Interviewer: The binder's site is a surface of beta strands and adjoining loops on the large ribosomal subunit protein bL21 of Leptospira interrogans serogroup Icterohaemorrhagiae serovar Lai.

Here is the target: MYAIISVGNRQYKVTQDQEFLTEKTGKNAGESFDAKVLLFAESNNKVHIGQPELKTARVSLKVLEDVKGDKIHGYVYKRRKNYQKAWGHRQQLQKVKVVSLSAV

Here is the starting binder, a 120-residue nanobody: QVQLVESGGGVVQPGRSLRLSCAASGFTDDFDFMGWYRQAPGKQRELVASIDEFVDRINYADSVKGRFTISRDNSKNTMYLQMNSLKPEDTAVYYCATLTDRDYRFRAYWGQGTQVTVSS

Predicted complex (target, then binder):
Amino acid sequence: MYAIISVGNRQYKVTQDQEFLTEKTGKNAGESFDAKVLLFAESNNKVHIGQPELKTARVSLKVLEDVKGDKIHGYVYKRRKNYQKAWGHRQQLQKVKVVSLSAV
Amino acid sequence: QVQLVESGGGVVQPGRSLRLSCAASGFTDDFDFMGWYRQAPGKQRELVASIDEFVDRINYADSVKGRFTISRDNSKNTMYLQMNSLKPEDTAVYYCATLTDRDYRFRAYWGQGTQVTVSS
Repeated sequence: MYAIISVGNRQYKVTQDQEFLTEKTGKNAGESFDAKVLLFAESNNKVHIGQPELKTARVSLKVLEDVKGDKIHGYVYKRRKNYQKAWGHRQQLQKVKVVSLSAV
Repeated sequence: QVQLVESGGGVVQPGRSLRLSCAASGFTDDFDFMGWYRQAPGKQRELVASIDEFVDRINYADSVKGRFTISRDNSKNTMYLQMNSLKPEDTAVYYCATLTDRDYRFRAYWGQGTQVTVSS
């Protein structure tokens, strides 16, 4: 079971209980919010893809802490990609945890 | 503009074969997820087969395993669904869909669909 979600201008492949860094979400540590879901893969190999967004799936994230100065890593996909250099040093980041995923 | 165009649908007798094609335009790189879905009258749309580059897996619905084969021609940005031993239960509109990176953002794209009818 995994999902492709959007938080801010970035996308992530996520699984249950995964922790990762994202740009500031506008939420404080301890708060939860729902991410935009693009694709949801159930454990039985059923895959739901959005049109363009998947409204029937829910991925809830909890903000764990604020993190400063680091580049974004632990990354969403492995295709060859032309990164915009230097963007990490301009960002305040937050560590978030995937607290629930459901294909409602 | 990214566009997906299905072709190869039609009316065939049970036990025959069809090959569906999904031609993608506006893509220059590999797909991250690509799949065939189908929707029979009065039923929900269901996944038939997929090539999932996020987890490096090809998947099939149980109802089509051993009869259908999904494949891809990297040189033509075209995905295929070879449908062998067709049954009346395979009658549906077949759609191709993809999730792909464009301008550093994943987007979902769907084709318009192609009708497959299996009847005598």

How are changes to it judged?

Designer: Every structure and outcome is computed, and none is confirmed by experiment. Each trial modifies the reference, the best design so far, and is compared with it. The starting nanobody has no reliably predicted position on the target. Numbering is sequential along each chain, without an antibody scheme.

Interviewer: The first trial puts methionine in place of both Asp52 in the binder's CDR2 loop and Thr98 in CDR3. What happens?

Designer: It ranks worse. Neither version settles convincingly on the target, so no contacts explain the difference.

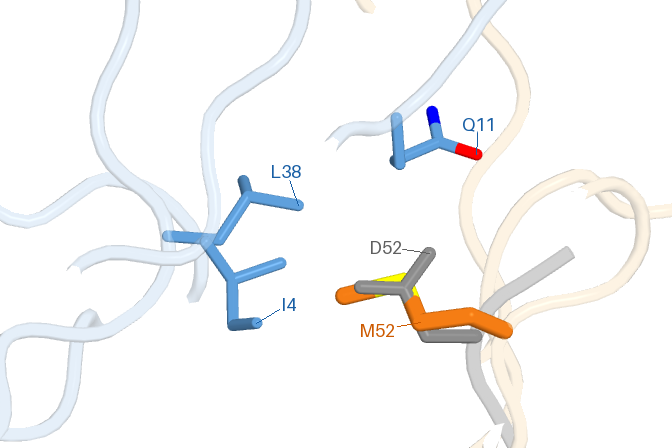
Methionine in place of Asp52 near target Ile4, Gln11 and Leu38, with the old side chain gray, the new orange and target residues blue. Only one of the repeated predictions is pictured each time, with dashes for its possible hydrogen bonds; the text follows the consensus of the predictions, so the two can differ.

Interviewer: What about methionine in place of Asp52 with tyrosine in place of Val55, both in CDR2?

Designer: This also ranks worse. The larger hydrophobic side chains leave the binder's placement unresolved.

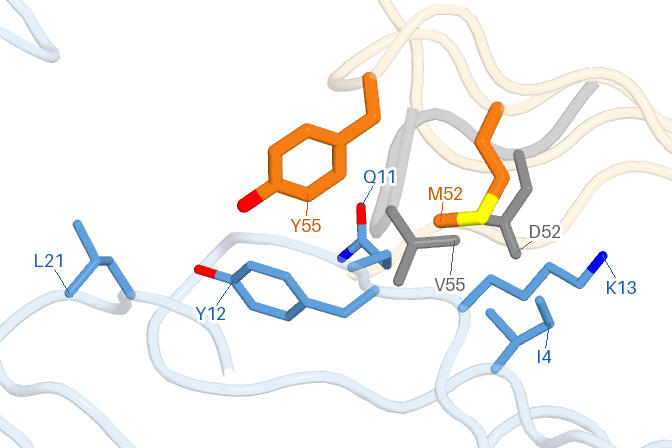
Methionine and tyrosine in place of Asp52 and Val55, with target Ile4, Gln11, Tyr12 and Lys13.

Interviewer: And isoleucine in place of both Phe54 and Val55 in CDR2?

Designer: The pair is predicted to destabilize the complex. The loop stays hydrophobic but loses an aromatic ring, and I have no dependable contacts to interpret.

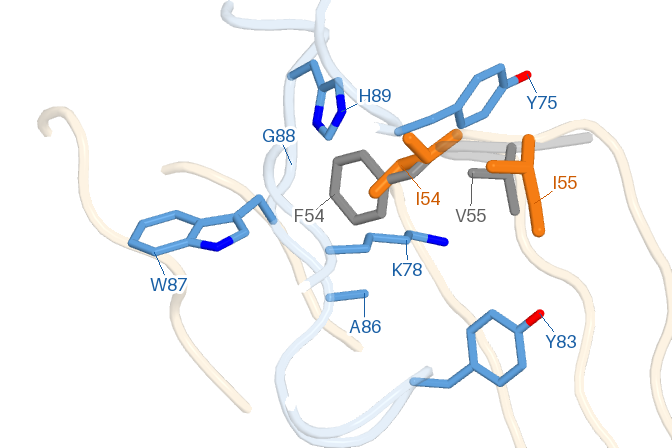
Isoleucine in place of Phe54 and Val55, with target Tyr75, Tyr83 and Trp87.

Interviewer: How about methionine in place of Phe33 in CDR1 and isoleucine in place of Leu99 in CDR3?

Designer: The design ranks worse. Both replacements reshape nonpolar side chains, but where those meet the target is unclear.

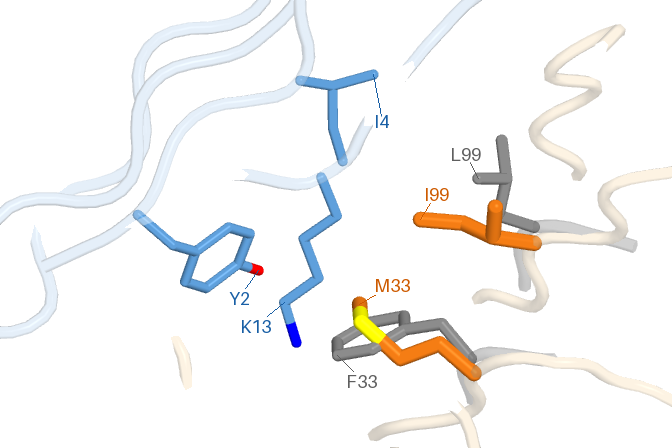
Methionine and isoleucine in place of Phe33 and Leu99, with target Tyr2, Ile4 and Lys13.

Interviewer: Take one replacement per CDR: threonine in place of Asp30, serine in place of Asn59 and valine in place of Phe106.

Designer: Together they rank worse. A charge and a ring are removed, and the docking remains uncertain.

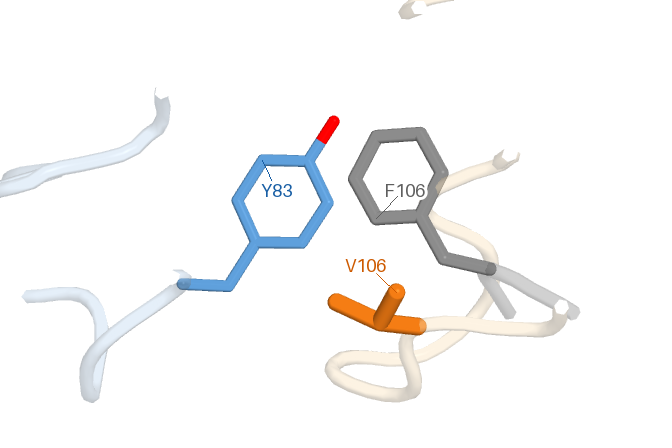
Valine in place of Phe106, with target Tyr83.

Interviewer: What comes of glutamine in place of Asp32 in CDR1 and serine in place of Asp52?

Designer: They are predicted to destabilize the complex. Two acidic groups become neutral, again without a trustworthy interface to examine.

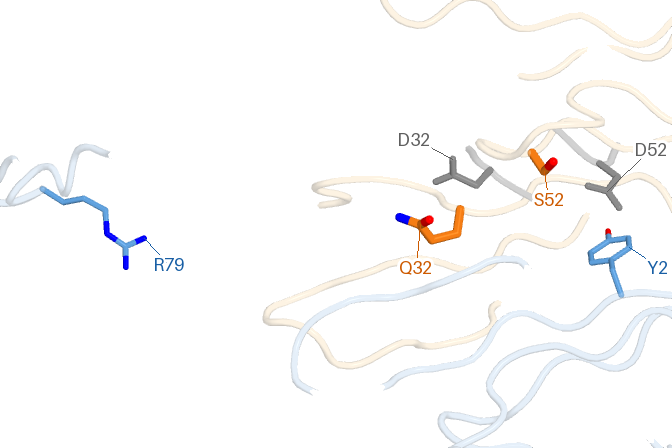
Glutamine and serine in place of Asp32 and Asp52, with target Tyr2 and Arg79.

Interviewer: And proline in place of Asn59, valine in place of Leu99 and glutamate in place of CDR3's Asp101?

Designer: That combination ranks worse. Proline restricts the backbone and the others alter side-chain length, but the geometry is too uncertain to suggest a cause.

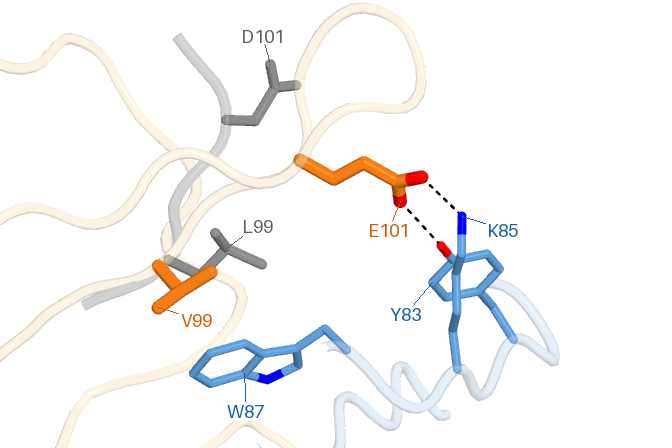
Valine and glutamate in place of Leu99 and Asp101, with target Tyr83, Lys85 and Trp87.

Interviewer: Suppose CDR2 gets glutamate in place of Asp52 and phenylalanine in place of Arg57.

Designer: It ranks worse. The more negative loop brings no definite binding mode, and the starting sequence is still the reference.

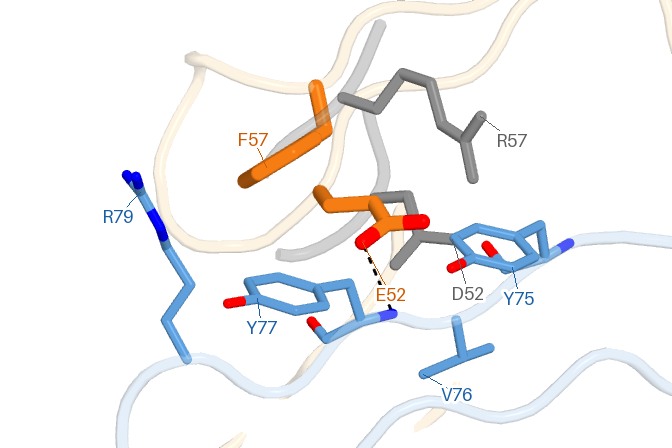
Glutamate and phenylalanine in place of Asp52 and Arg57, with target Tyr75, Tyr77 and Arg79.

Interviewer: What does proline in place of Ala108 in CDR3 do?

Designer: It is predicted to stabilize the complex, and this design becomes the reference. The nanobody now takes a well-defined position, with its Pro108 against target loop residues Gly50 and Pro52. As the only replacement, proline earns the credit. Its ring offers a compact nonpolar surface, and its restricted backbone may help hold CDR3 in a suitable shape.

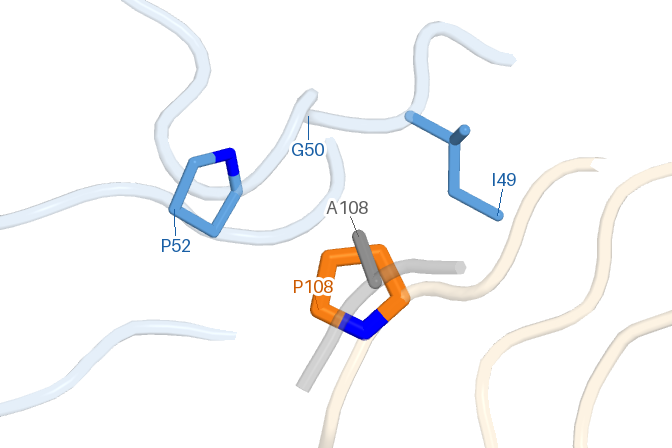
Proline in place of Ala108, with target Ile49, Gly50 and Pro52.

Interviewer: From there, what about histidine in place of Phe54 and aspartate in place of Asn59?

Designer: The result ranks far worse. In the reference, binder Phe54 rests against target Tyr2, Ile4 and Lys13 and makes a backbone hydrogen bond to that lysine, while binder Asn59 meets target Asn45. The variant loses its defined placement. A more polar ring may suit that largely nonpolar patch poorly, though the new charge at 59 could also matter.

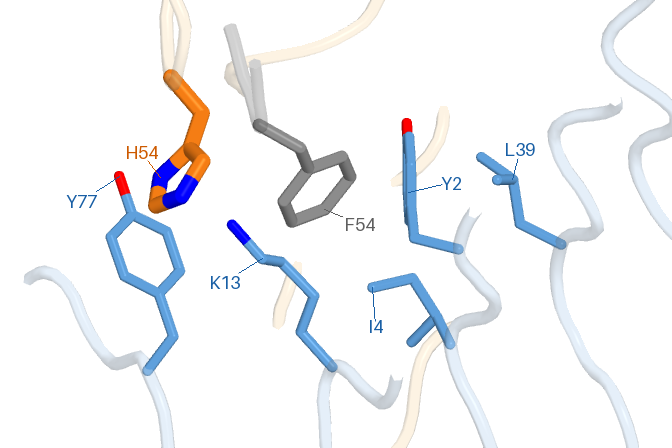
Histidine in place of Phe54, overlaid on the reference with target Tyr2, Ile4 and Lys13.

Interviewer: How does CDR3 take valine in place of Leu99 and aspartate in place of Phe106?

Designer: They are predicted to destabilize the complex greatly. Binder Leu99 lies against target Ile4, Leu39 and Ile49. Binder Phe106 covers target Ile4 and Gln11, with a backbone hydrogen bond to the latter. The variant no longer docks reliably. Shortening one side chain and charging the other plausibly disrupts this hydrophobic packing, but I cannot separate their effects.

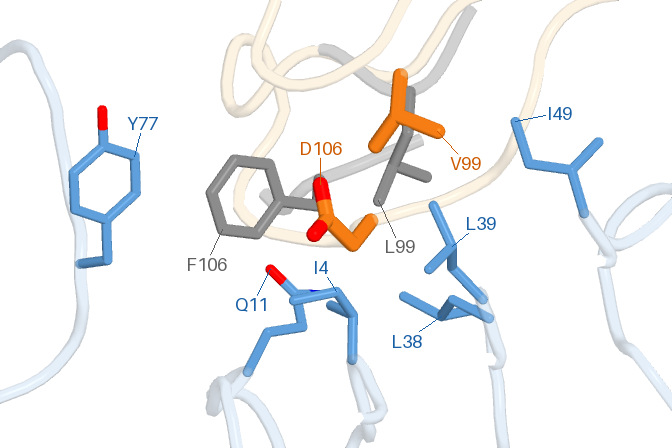
Valine and aspartate in place of Leu99 and Phe106, overlaid on the reference with target Ile4, Gln11, Leu39 and Ile49.

Interviewer: And isoleucine in place of Phe33 with tyrosine in place of CDR3's Arg105?

Designer: That ranks far worse too. Binder Phe33 sits against target Leu39, Val47 and Ile49, whereas binder Arg105 only grazes target Ser6, Asn9 and Gln11. After the replacements, the arrangement is too doubtful to tell whether the reshaped hydrophobic contact or the new ring is responsible.

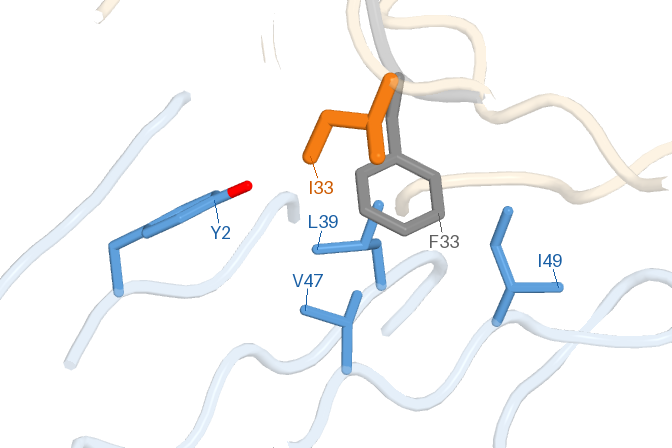
Isoleucine in place of Phe33, overlaid on the reference with target Leu39, Val47 and Ile49.

Interviewer: What follows from serine in place of Asp30 and leucine in place of Phe106?

Designer: The design ranks better, and both carry forward. Binder Asp30 has no consistent partner, and serine just brushes target Arg80. Leu106 gives up the ring's contact with target Ile4 but keeps the packing and backbone hydrogen bond with Gln11, so an aromatic ring seems unnecessary there. Elsewhere, binder Arg57 and Asn59 settle against target Asn44, with Asn59 leaving target Asn45 and hydrogen bonding to the Asn44 backbone. Either replacement could underlie the gain.

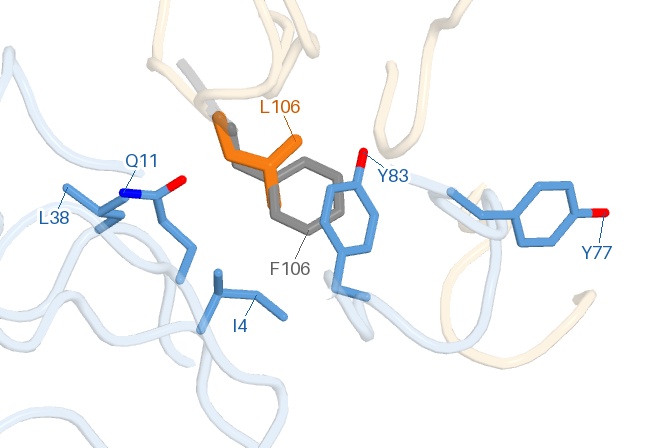
Leucine in place of Phe106, with target Ile4, Gln11 and Leu38.

Interviewer: What about phenylalanine in place of Arg57 on its own?

Designer: It is predicted to destabilize the complex sharply. The arginine lies against target Asn44 and hydrogen bonds to it, while the phenylalanine variant has no dependable placement. That ring cannot make the hydrogen bond, which suggests this edge of the site prefers a polar partner.

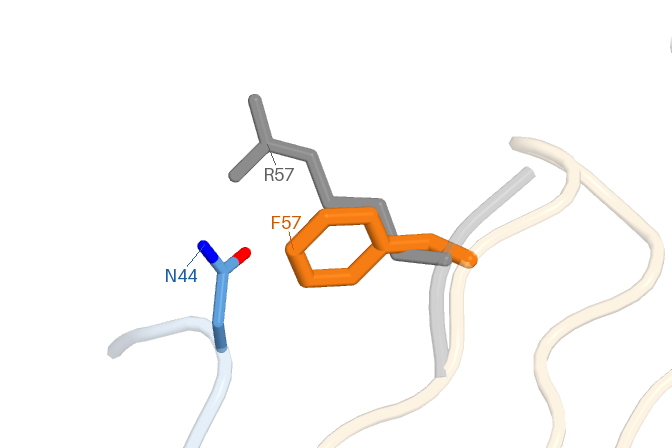
Phenylalanine in place of Arg57, overlaid on the reference with target Asn44.

Interviewer: And glutamate in place of Arg57 with tyrosine in place of CDR3's Arg107?

Designer: This ranks worse, so the reference stands. Glutamate only skims target Asn44, losing arginine's hydrogen bond and close packing. That may be the cost, although an indirect effect from binder position 107 is possible even though neither residue there steadily touches the target.

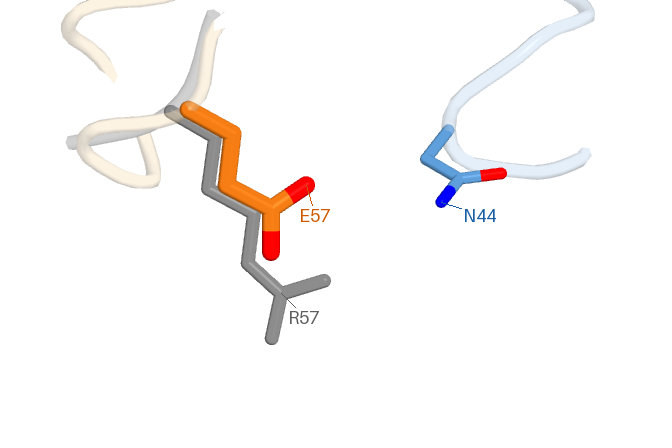
Glutamate in place of Arg57, with target Asn44.

Interviewer: How do tryptophan in place of Glu53 in CDR2 and methionine in place of Thr98 fare?

Designer: They rank far worse. Binder Glu53 has no lasting target contact, and Thr98 scarcely reaches target Ile49, yet the variant's docking becomes uncertain. Added bulk might disturb the loops, but these contacts do not explain so large a drop.

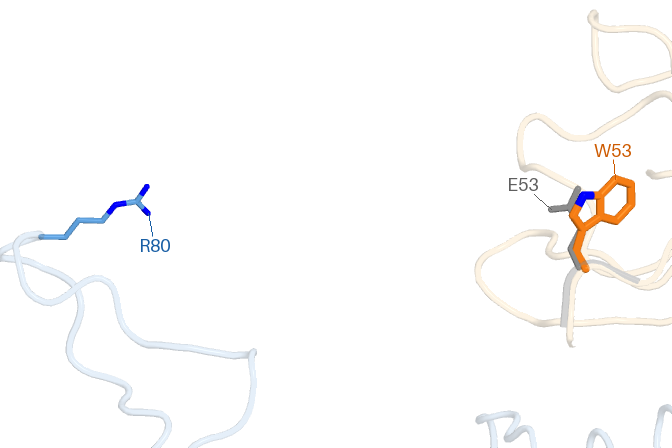
Tryptophan in place of Glu53, with target Arg80.

Interviewer: Consider valine in place of Phe33 and glutamine in place of Arg105.

Designer: The pair is predicted to stabilize the complex and joins the reference. Where arginine lightly touches target Asn9 and Gln11, Gln105 hydrogen bonds to the Asn9 backbone and to Gln11. The smaller Val33 keeps target Leu39 but loses Val47 and Ile49.

Other contacts shift. Binder Leu47 moves from target Val47 to Lys46, and binder Asn59 regains target Asn45. Binder Phe54 loses its backbone hydrogen bond to target Lys13, and binder Arg57 its packing against target Asn44. Glutamine's amide, which can both donate and accept hydrogen bonds, may outweigh those losses, but no trial isolates it.

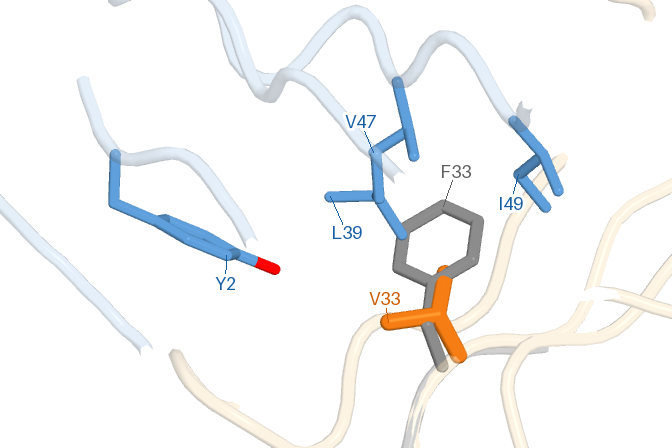
Valine in place of Phe33, with target Leu39, Val47 and Ile49.

Interviewer: What about isoleucine in place of CDR1's Thr28, glutamate in place of Arg57 and phenylalanine in place of Asn59?

Designer: The combination ranks better, and all three are kept. Binder Phe59 retains asparagine's contact with target Asn45 and adds Lys46, perhaps because a broad ring fits along lysine's hydrocarbon stem. Binder Val33 also picks up target Val47. Position 28 has no steady contact before or after.

Glu57 lies against target Asn45, as arginine does in this reference. Glutamate may be tolerated here because arginine has already left target Asn44. Phe59 is a plausible source of the gain, but the credit belongs to the set.

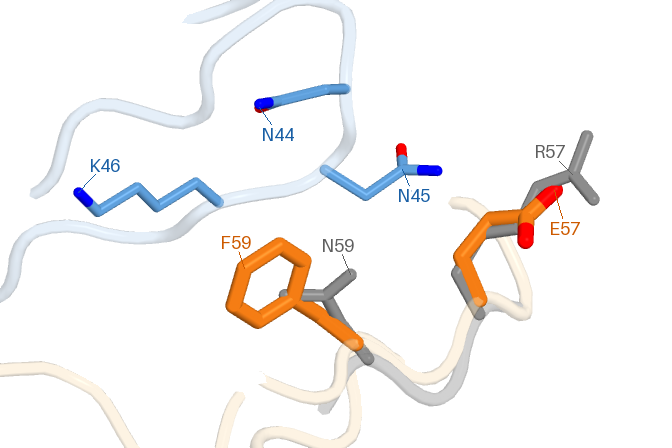
Phenylalanine and glutamate in place of Asn59 and Arg57, with target Asn44, Asn45 and Lys46.

Interviewer: Which design is best overall?

Designer: This one, which ranks far better than the start and has a confidently predicted interface. It carries Ile28, Ser30, Val33, Glu57, Phe59, Gln105, Leu106 and Pro108.

Its sequence is: QVQLVESGGGVVQPGRSLRLSCAASGFIDSFDVMGWYRQAPGKQRELVASIDEFVDEIFYADSVKGRFTISRDNSKNTMYLQMNSLKPEDTAVYYCATLTDRDYQLRPYWGQGTQVTVSS

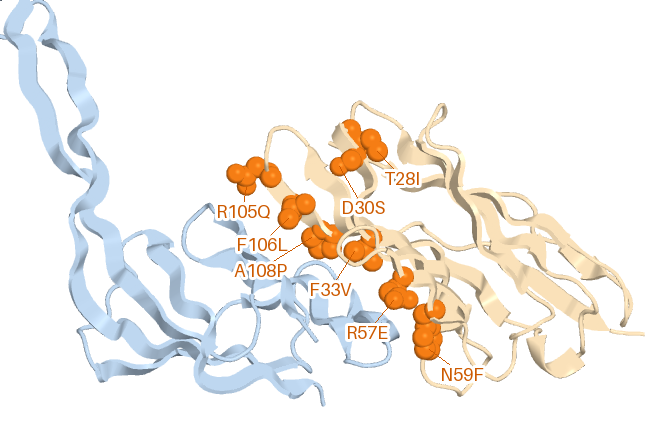
The whole final complex, with the target pale blue, the binder pale orange and side chains that differ from the start as orange spheres.

Interviewer: What does this target want from a binder?

Designer: The predictions favor nonpolar cover for its strands: binder Phe54 on target Tyr2, Ile4 and Lys13, binder Leu99 on target Ile4 and Leu39, and binder Val33 on target Leu39 and Val47. The best-supported choice is proline at binder position 108, against target Leu38, Gly50 and Pro52.

Around that core, they favor hydrogen-bonding partners: binder Gln105 for target Asn9 and Gln11, binder Asp52 for target Tyr2, and a backbone bond from binder Leu106 to target Gln11. Beside target Asn45 and Lys46, a polar residue at binder position 57 and an aromatic one at 59 fit well. The unchanged framework takes part too. Its Tyr37 and Trp110 flank target Ile49 and hydrogen bond to the target backbone, while its Arg45 bonds to target Gln51.

The clearest thing to avoid in the binder is phenylalanine at 57. With less certainty, because the replacements come in combinations, the predictions also favor keeping Phe54 and Leu99 intact, keeping aspartate away from 106 and avoiding extra bulk at 53 and 98.